The target is an NFACT RNA-binding domain-containing protein from Klosneuvirinae.

Target sequence, possibly one domain of the protein: MVKEDDSYPNNKIKIGENKEENDTLVKSAKDTDIWFHLSNLPSCHVILECDKKNEATKDMIRYCAQLVKQNTKYKNFSKLKVTYTEIRNVRRTSTVGMVILKGKTNDIVI

Starting minibinder sequence: GGEQRAREALEMRQHVVAATIAVENYGGKRVKRMLREVARTGDRRLFRRALREFMRVLEAMGDDSPVMRLAKEVVREALAFLDSLQ

Predicted complex (target, then binder):
């Protein structure tokens, strides 16, 4: 089941725990939602729901990147890089749970 | 085919990234240099040598922490991946 995190009342956070959930999250997300994933490593997908009235803050971005780290087998390593970008820059592929990134992306180290 | 080779290249890169992060947690200048060259060239034989060298370093430390177990798991998985290639 997709996990939800309610730490930010106006910006729901969703976490995919397998490739099917990851695919569903990307498929159903809004273009303005923010997608998070480990850079160049297998990872869960995390979605931060955002809109014009409820934009992401630096604290929210750091928090979601931490969620990505905590939900991977690499959580005990330091200095993991997490990629994040708006869903408009994320394209689903024919392989369930796999995406390609088109456009601006951002990284944060945690 | 080309799709198989692309999948193998992606998986190889993922194993190199995981190994590089593991090495950063433990140090080891020689292994770090080897992994940087592997990342640049895709050289599978060099990767195997780097992984074996890194495992030797990890075993010599004798620590049994969760980070140590994860580092060894990363090395074993990368070696298994290399063994699966022709």
């Amino acid at each position: 089941m997709v996990k939800e995190d309610d730490s930010y009342p106006n910006n729901k956070i969703k976490i995919g725990e397998n490739k099917e959930e990851n695919d569903t999250l990307v498929k159903s997300a809004k273009d303005t939602d923010i997608w998070f994933h480990l850079s160049n490593l297998p990872s869960c997908h995390v979605i931060l729901e955002c809109d014009k009235k409820n934009e992401a803050t630096k604290d929210m971005i750091r928090y979601c990147a931490q969620l990505v780290k905590q939900n991977t087998k690499y959580k005990n390593f330091s200095k993991l890089k997490v990629t994040y970008t708006e869903i408009r820059n994320v394209r689903r592929t024919s392989t369930v749970g796999m995406v390609i990134l088109k456009g601006k992306t951002n990284d944060i180290v945690i | 085919g080309g799709e198989q080779r692309a999948r193998e290249a992606l998986e190889m890169r993922q194993h190199v990234v995981a190994a590089t992060i593991a090495v950063e947690n433990y140090g080891g200048k020689r292994v770090k240099r080897m992994l940087r060259e592997v990342a640049r060239t895709g050289d599978r034989r060099l990767f195997r040598r780097a992984l074996r060298e890194f495992m030797r370093v990890l075993e010599a430390m004798g620590d049994d922490s969760p980070v140590m177990r994860l580092a060894k798991e990363v090395v074993r998985e990368a070696l298994a991946f290399l063994d699966s290639l022709q």

All structures and binding outcomes here come from a computed assessment of the interface, not from measurement.

## Design 1: position 66

The first mutation is alanine in place of Pro66, a residue on the binder's fourth helix that only grazes target Asn76. The design is level with the start by the score. Ala66 grazes Asn76 too, while binder Leu70 loses contact with target Lys73. The proline ring seems to add little. The starting sequence remains the template, the best design so far, on which each new one is built.

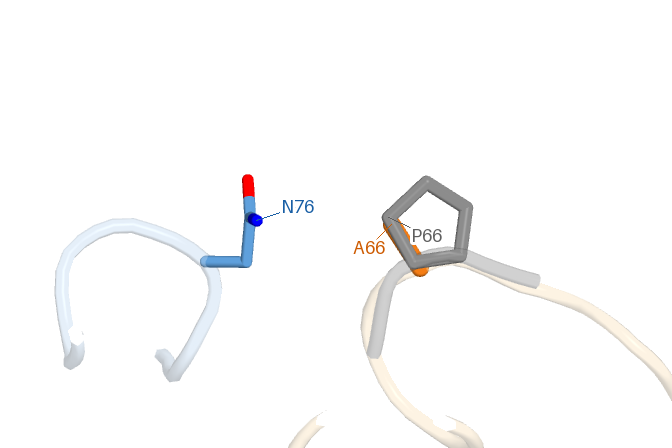
Alanine in place of Pro66 near target Asn76, with the old side chain gray, the new one orange and target residues blue. In every panel, a dashed line is a polar contact in that particular model; the discussion ignores those that don't recur across predictions.

## Design 2: position 77

Lysine goes in place of binder Glu77, which forms a salt bridge from helix 4 to target Lys73. The modelled interface deteriorates sharply, and no reliable bound arrangement is predicted. The likely cause is charge reversal: an attractive pair becomes two positive groups facing each other.

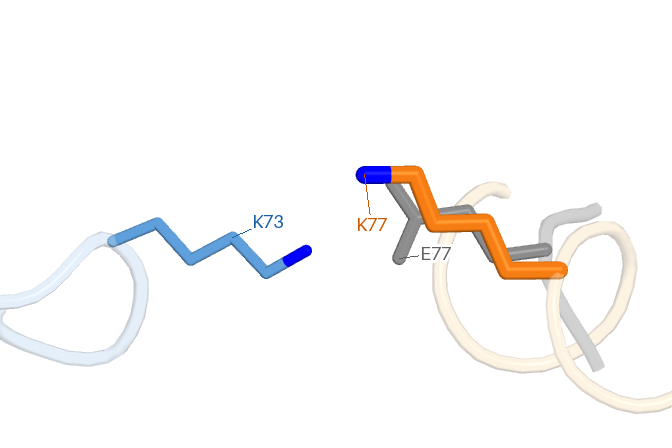
Lysine in place of Glu77, with target Lys73.

## Design 3: positions 17 and 24

Helix 1 of the binder receives threonine in place of Val17, which rests against target Leu41, and aspartate in place of Glu24, which has no lasting target contact. The modelled interface improves, and this design becomes the template.

Thr17 keeps the Leu41 contact and adds target Asn40, while binder Ala71 now meets target Phe77. Threonine is shaped like valine but carries a hydroxyl, which may suit a loop with both polar and nonpolar residues. Asp24 makes no lasting contact, but neither mutation is tested alone, so the credit cannot be divided.

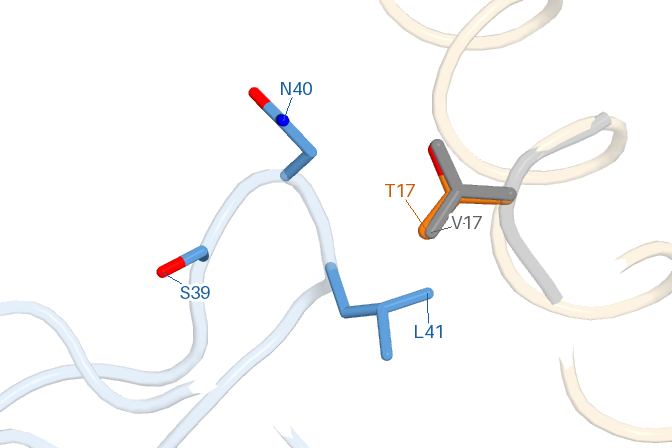
Threonine in place of Val17, with target Ser39, Asn40 and Leu41.

## Design 4: positions 10 and 71

This design has glycine in place of Leu10, which brushes target Met98 from helix 1, and phenylalanine in place of Ala71, which lies against target Phe77 from helix 4. It is far inferior by the score, with no dependable binding geometry. Glycine may loosen the helix, or the added ring may crowd Phe77; either could be enough.

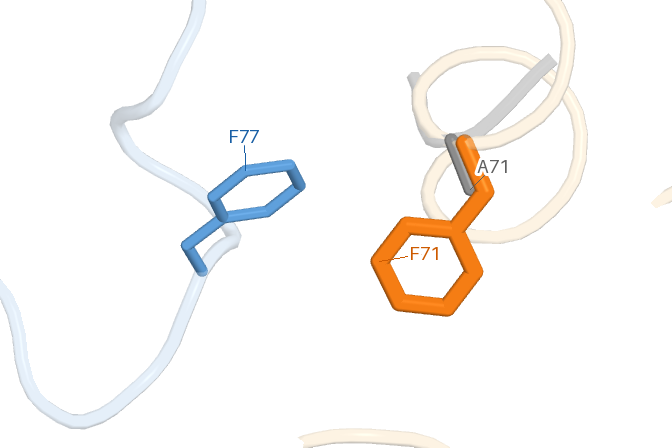
Phenylalanine in place of Ala71, with target Phe77.

## Design 5: positions 10 and 21

Here helix 1 carries phenylalanine in place of Leu10, the marginal neighbor of target Met98, and proline in place of Ile21, which packs against target Phe77 and Leu80. A steep deterioration of the modelled interface follows, leaving the binder's placement uncertain. Proline is the stronger suspect, since it lacks the backbone NH that a helix needs and replaces a central hydrophobic side chain. An effect of Phe10 cannot be excluded.

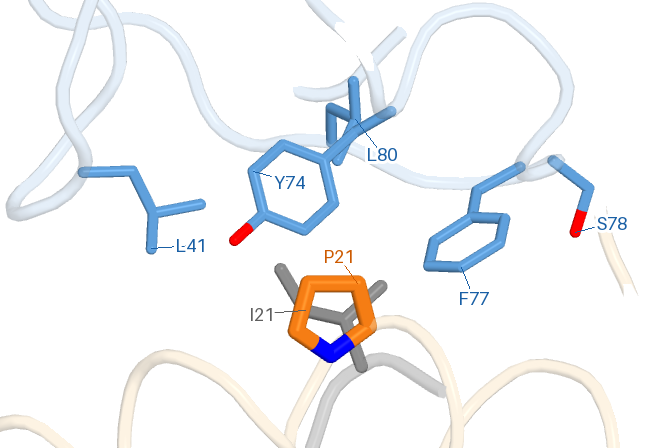
Proline in place of Ile21, with target Leu41, Tyr74, Phe77, Ser78 and Leu80.

## Design 6: positions 22 and 77

The mutations are tryptophan in place of Ala22, which touches target Phe77 from helix 1, and tyrosine in place of binder Glu77, the partner of target Lys73. By the score, the result is greatly inferior, and the prediction settles on no convincing complex. Tryptophan may not fit where a methyl group sits, and tyrosine cannot form the salt bridge. Both changes could contribute.

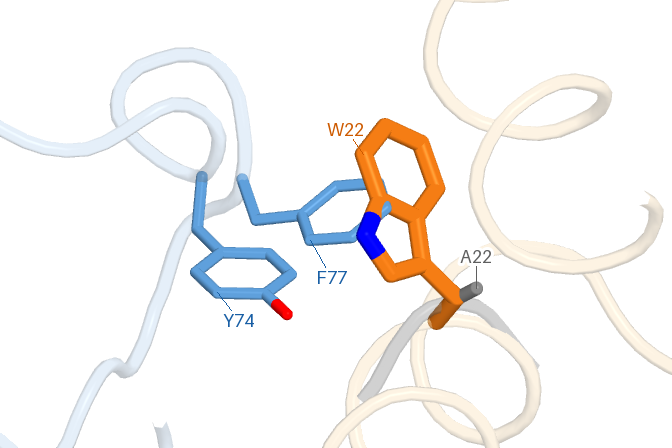
Tryptophan in place of Ala22, laid onto the earlier design's pose, with target Tyr74 and Phe77.

## Design 7: position 70

Binder Leu70, on helix 4, nestles against target Lys73, Tyr74, Asn76 and Phe77. With tyrosine in place of Leu70, the modelled interface deteriorates severely and no trustworthy docking remains. This mutation stands alone, so the position itself is sensitive. The site probably needs the size and shape of leucine, which a longer, rigid ring cannot match.

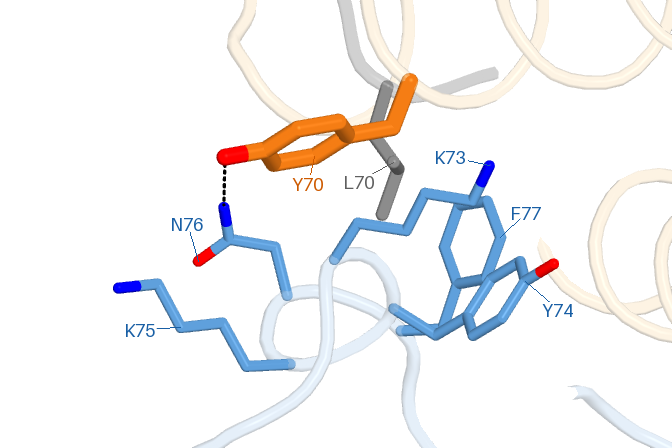
Tyrosine in place of Leu70, with target Lys73, Tyr74, Lys75, Asn76 and Phe77.

## Design 8: position 67

Next comes threonine in place of Val67, a helix 4 residue that leans on target Asn76 and Phe77. The modelled interface holds steady, and the template is kept. Thr67 retains the Phe77 contact and hydrogen bonds to the backbone of Asn76. A new hydrogen bond need not be a net gain, perhaps because the hydroxyl must give up water to form it.

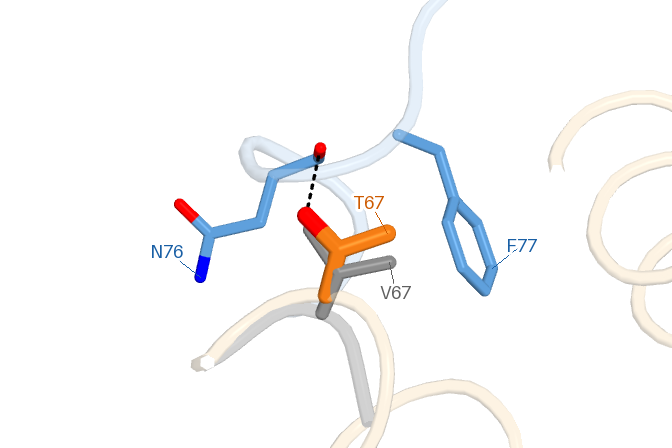
Threonine in place of Val67, with target Asn76 and Phe77.

## Design 9: positions 7 and 70

The binder takes histidine in place of Arg7, on helix 1 without a stable target contact, and glutamate in place of Leu70, which sits among target Lys73, Tyr74, Asn76 and Phe77. The design is much inferior by the score.

His7 makes no stable contact either. Glu70 hydrogen bonds to the backbone and side chain of Asn76 and still touches Phe77, but loses Lys73 and Tyr74. These bonds probably fail to repay the lost hydrophobic fit, although His7 is not tested separately.

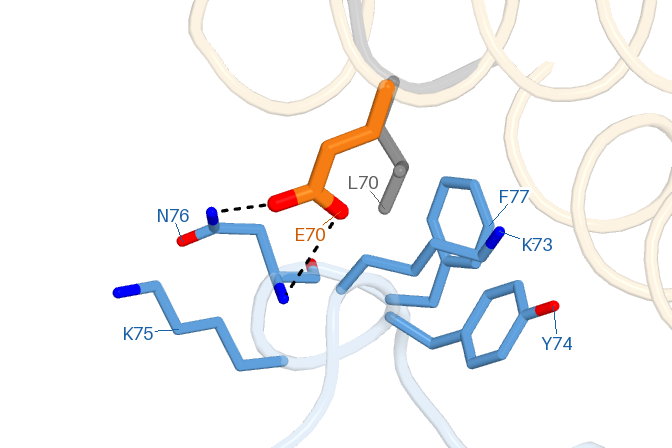
Glutamate in place of Leu70, with target Lys73, Tyr74, Lys75, Asn76 and Phe77.

## Design 10: position 26

This design puts methionine in place of Tyr26, a helix 1 residue with no persistent target contact. The modelled interface improves greatly, and the design becomes the new template.

Met26 also stays clear of the target, but its neighbors engage more: the backbone of binder Asp24 hydrogen bonds to target Lys79, and binder Asn25 packs against target Ser78. Binder Val67 loses contact with target Asn76. The effect appears indirect, perhaps because a slimmer, flexible side chain lets this part of the helix settle closer to the target loop.

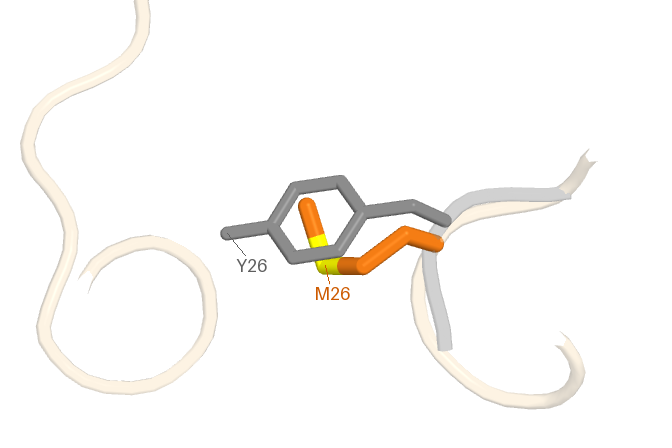
Methionine in place of Tyr26, with no target residue close enough to be drawn.

## Design 11: positions 25 and 70

Binder Asn25 touches target Phe77 and Ser78 and hydrogen bonds to both the backbone and side chain of Ser78, while binder Leu70 now contacts target Tyr74, Asn76 and Phe77. The mutations are isoleucine in place of Asn25 and phenylalanine in place of Leu70. The pair is far inferior by the score and yields no credible bound model. Isoleucine cannot make asparagine's side-chain hydrogen bonds, and phenylalanine may fit as poorly as tyrosine does at position 70.

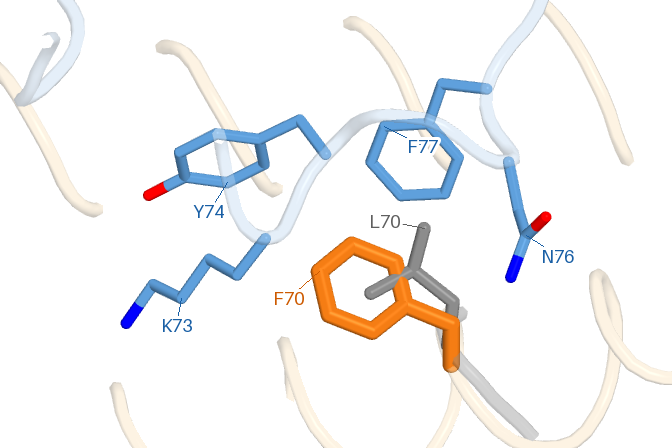
Phenylalanine in place of Leu70, with target Lys73, Tyr74, Asn76 and Phe77.

## Design 12: positions 37 and 66

Arginine goes in place of Glu37, on helix 2 with no regular target contact, and alanine in place of Pro66, at the fringe of target Asn76. The score is essentially unchanged, so neither is carried forward. Arg37 gains no partner, Ala66 still skims Asn76, and binder Asn25 loses its packing against target Ser78. Unlike the charge reversal in design 2, this one breaks no salt bridge to the target, which may be why it is tolerated.

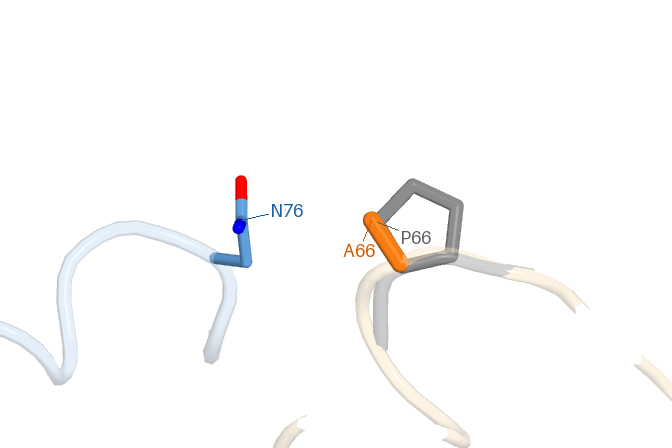
Alanine in place of Pro66, with target Asn76.

## Design 13: position 36

The single mutation is lysine in place of Arg36, another helix 2 residue without a lasting target contact. The modelled interface neither improves nor deteriorates appreciably, and the template stays. Lys36 also remains apart from the target and preserves the charge, so there is presumably little to disturb.

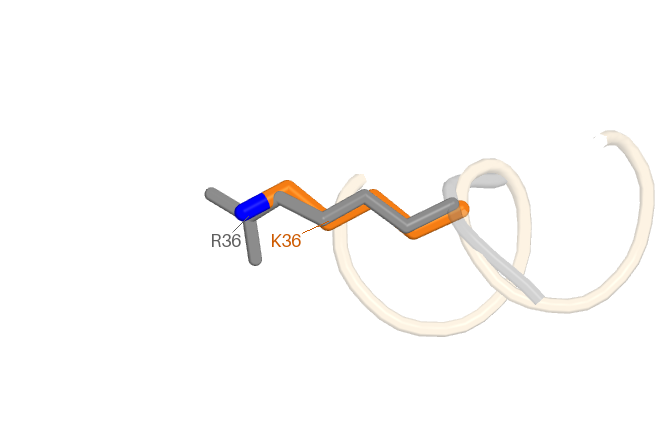
Lysine in place of Arg36, with no target residue near enough to be drawn.

## Design 14: positions 21 and 66

This design combines methionine in place of Ile21, which contacts target Phe77 and Leu80, with alanine in place of Pro66, which just reaches target Asn76. It is inferior by the score.

Met21 keeps both contacts and extends to target Leu41 and Tyr74, while Ala66 still grazes Asn76. However, binder Asp24 loses its bond to target Lys79, and binder Asn25 its packing against target Ser78. Since Ala66 is neutral in earlier designs, methionine is the likelier cause. It may fit less snugly than isoleucine and displace the helix, despite touching more residues.

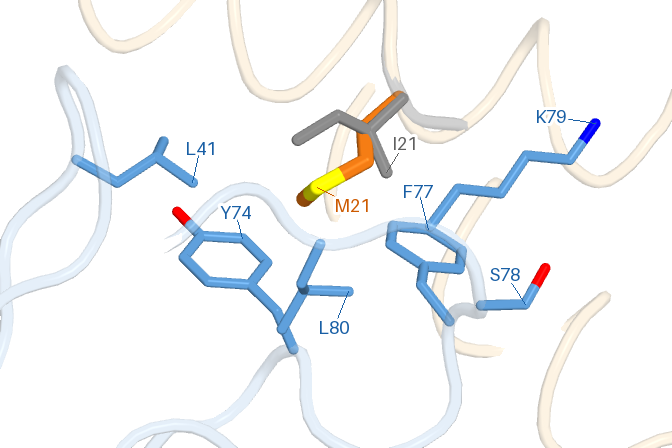
Methionine in place of Ile21, with target Leu41, Tyr74, Phe77, Ser78, Lys79 and Leu80.

## Design 15: positions 14 and 25

Helix 1 now has isoleucine in place of Gln14, which lies against target Pro42, and valine in place of Asn25, which touches target Phe77 and bonds to Ser78. The modelled interface deteriorates heavily.

Ile14 keeps the Pro42 contact, but Val25 retains only Phe77. Binder Asp24 loses its bond to target Lys79, and binder Ala71 parts from Phe77. Losing the polar anchor on Ser78 is the most plausible explanation, though Ile14 may share the blame.

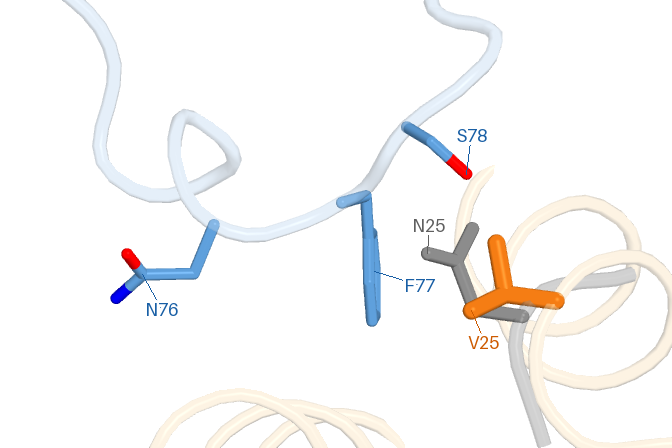
Valine in place of Asn25, with target Asn76, Phe77 and Ser78.

## Design 16: position 54

On helix 3, leucine goes in place of Phe54, which has no sustained target contact. Design and template are comparable by the score, and the template is retained. Leu54 makes no such contact either, and exchanging one hydrophobic residue for another here probably leaves the binding face intact.

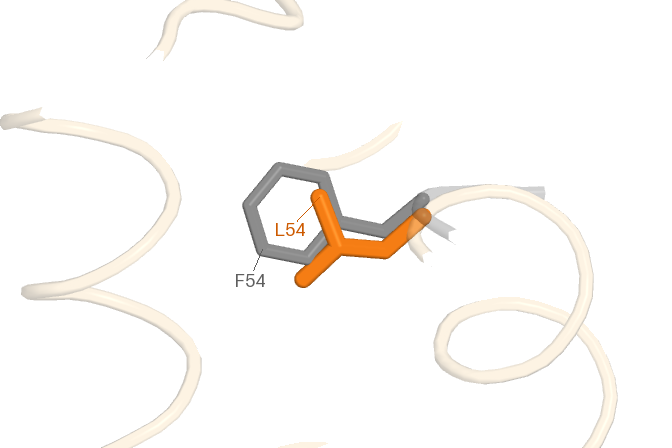
Leucine in place of Phe54, with no target residue in range to be drawn.

## Design 17: positions 70 and 77

Helix 4 receives arginine in place of Leu70, which packs against target Tyr74, Asn76 and Phe77, and threonine in place of Glu77, which pairs with target Lys73. The result is a large deterioration of the modelled interface.

Arg70 touches Lys73 and Phe77 and hydrogen bonds to the Lys73 backbone, but gives up Tyr74 and Asn76. Thr77 has no stable target contact. Both the leucine's fit and the salt bridge are gone, and designs 2 and 7 suggest that each matters.

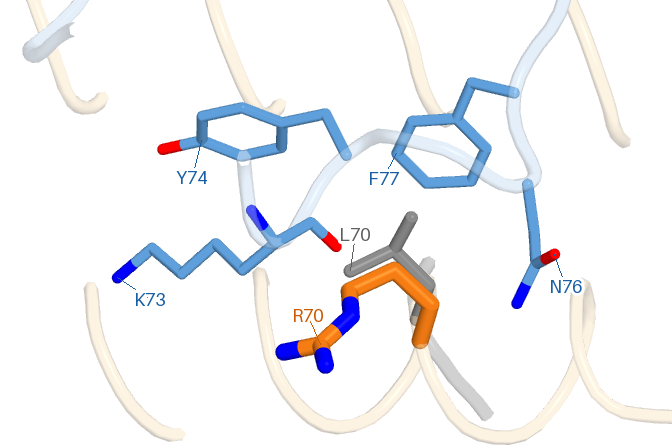
Arginine in place of Leu70, with target Lys73, Tyr74, Asn76 and Phe77.

## Design 18: positions 13 and 25

Helix 1 carries serine in place of Arg13, which brushes target Asn40, and serine in place of Asn25, which packs against target Phe77 and Ser78 and hydrogen bonds to the latter. By the score, this design is inferior.

Ser13 hydrogen bonds to Asn40, binder Gln14 gains contact with it, and binder Thr17 trades packing against it for a hydrogen bond. Ser25 preserves the bonds to Ser78 but loses the packing. Binder Asp24 also lets go of target Lys79, and binder Leu70 of target Asn76. Serine may be too short to fill asparagine's space, though the two mutations are not separated.

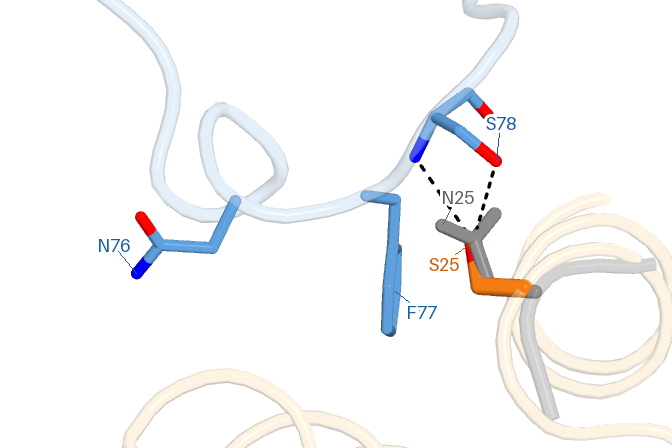
Serine in place of Asn25, with target Asn76, Phe77 and Ser78.

## The resulting binder

Design 10 is the best overall and is far superior to the start by the score, with a confidently predicted interface. It carries threonine in place of Val17, aspartate in place of Glu24 and methionine in place of Tyr26.

Final sequence: GGEQRAREALEMRQHVTAATIAVDNMGGKRVKRMLREVARTGDRRLFRRALREFMRVLEAMGDDSPVMRLAKEVVREALAFLDSLQ

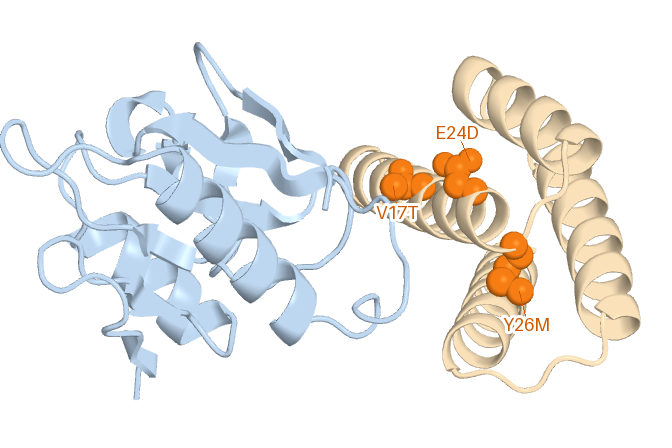
The whole final complex, with the target pale blue, the binder pale orange and side chains that differ from the start as orange spheres.

## What the target wants

The predictions favor two helices cradling target Phe77 with nonpolar side chains: binder Ile21 and Ala22 on helix 1, and Val67, Leu70, Ala71 and Val74 on helix 4. They prefer leucine at position 70 and isoleucine at 21, and tolerate threonine at 67. Small residues look safest at 22 and 71, although the bulky alternatives appear only alongside other mutations.

Around this center, the predictions favor binder Asn25, which both hydrogen bonds to and packs against target Ser78, and an acidic residue at binder position 77 facing target Lys73. Binder Gln14, Thr17 and Ala18 extend the interface to target Pro42, Asn40, Leu41 and Tyr74, while the backbone of binder Asp24 holds target Lys79. Methionine is favored over tyrosine at binder position 26, apparently for an indirect reason.

The predictions argue against aromatic or charged residues at binder position 70, proline within helix 1, nonpolar residues at 25 and a positive charge opposite target Lys73. Extra contacts or hydrogen bonds do not by themselves raise predicted affinity, especially when they come at the cost of this fit.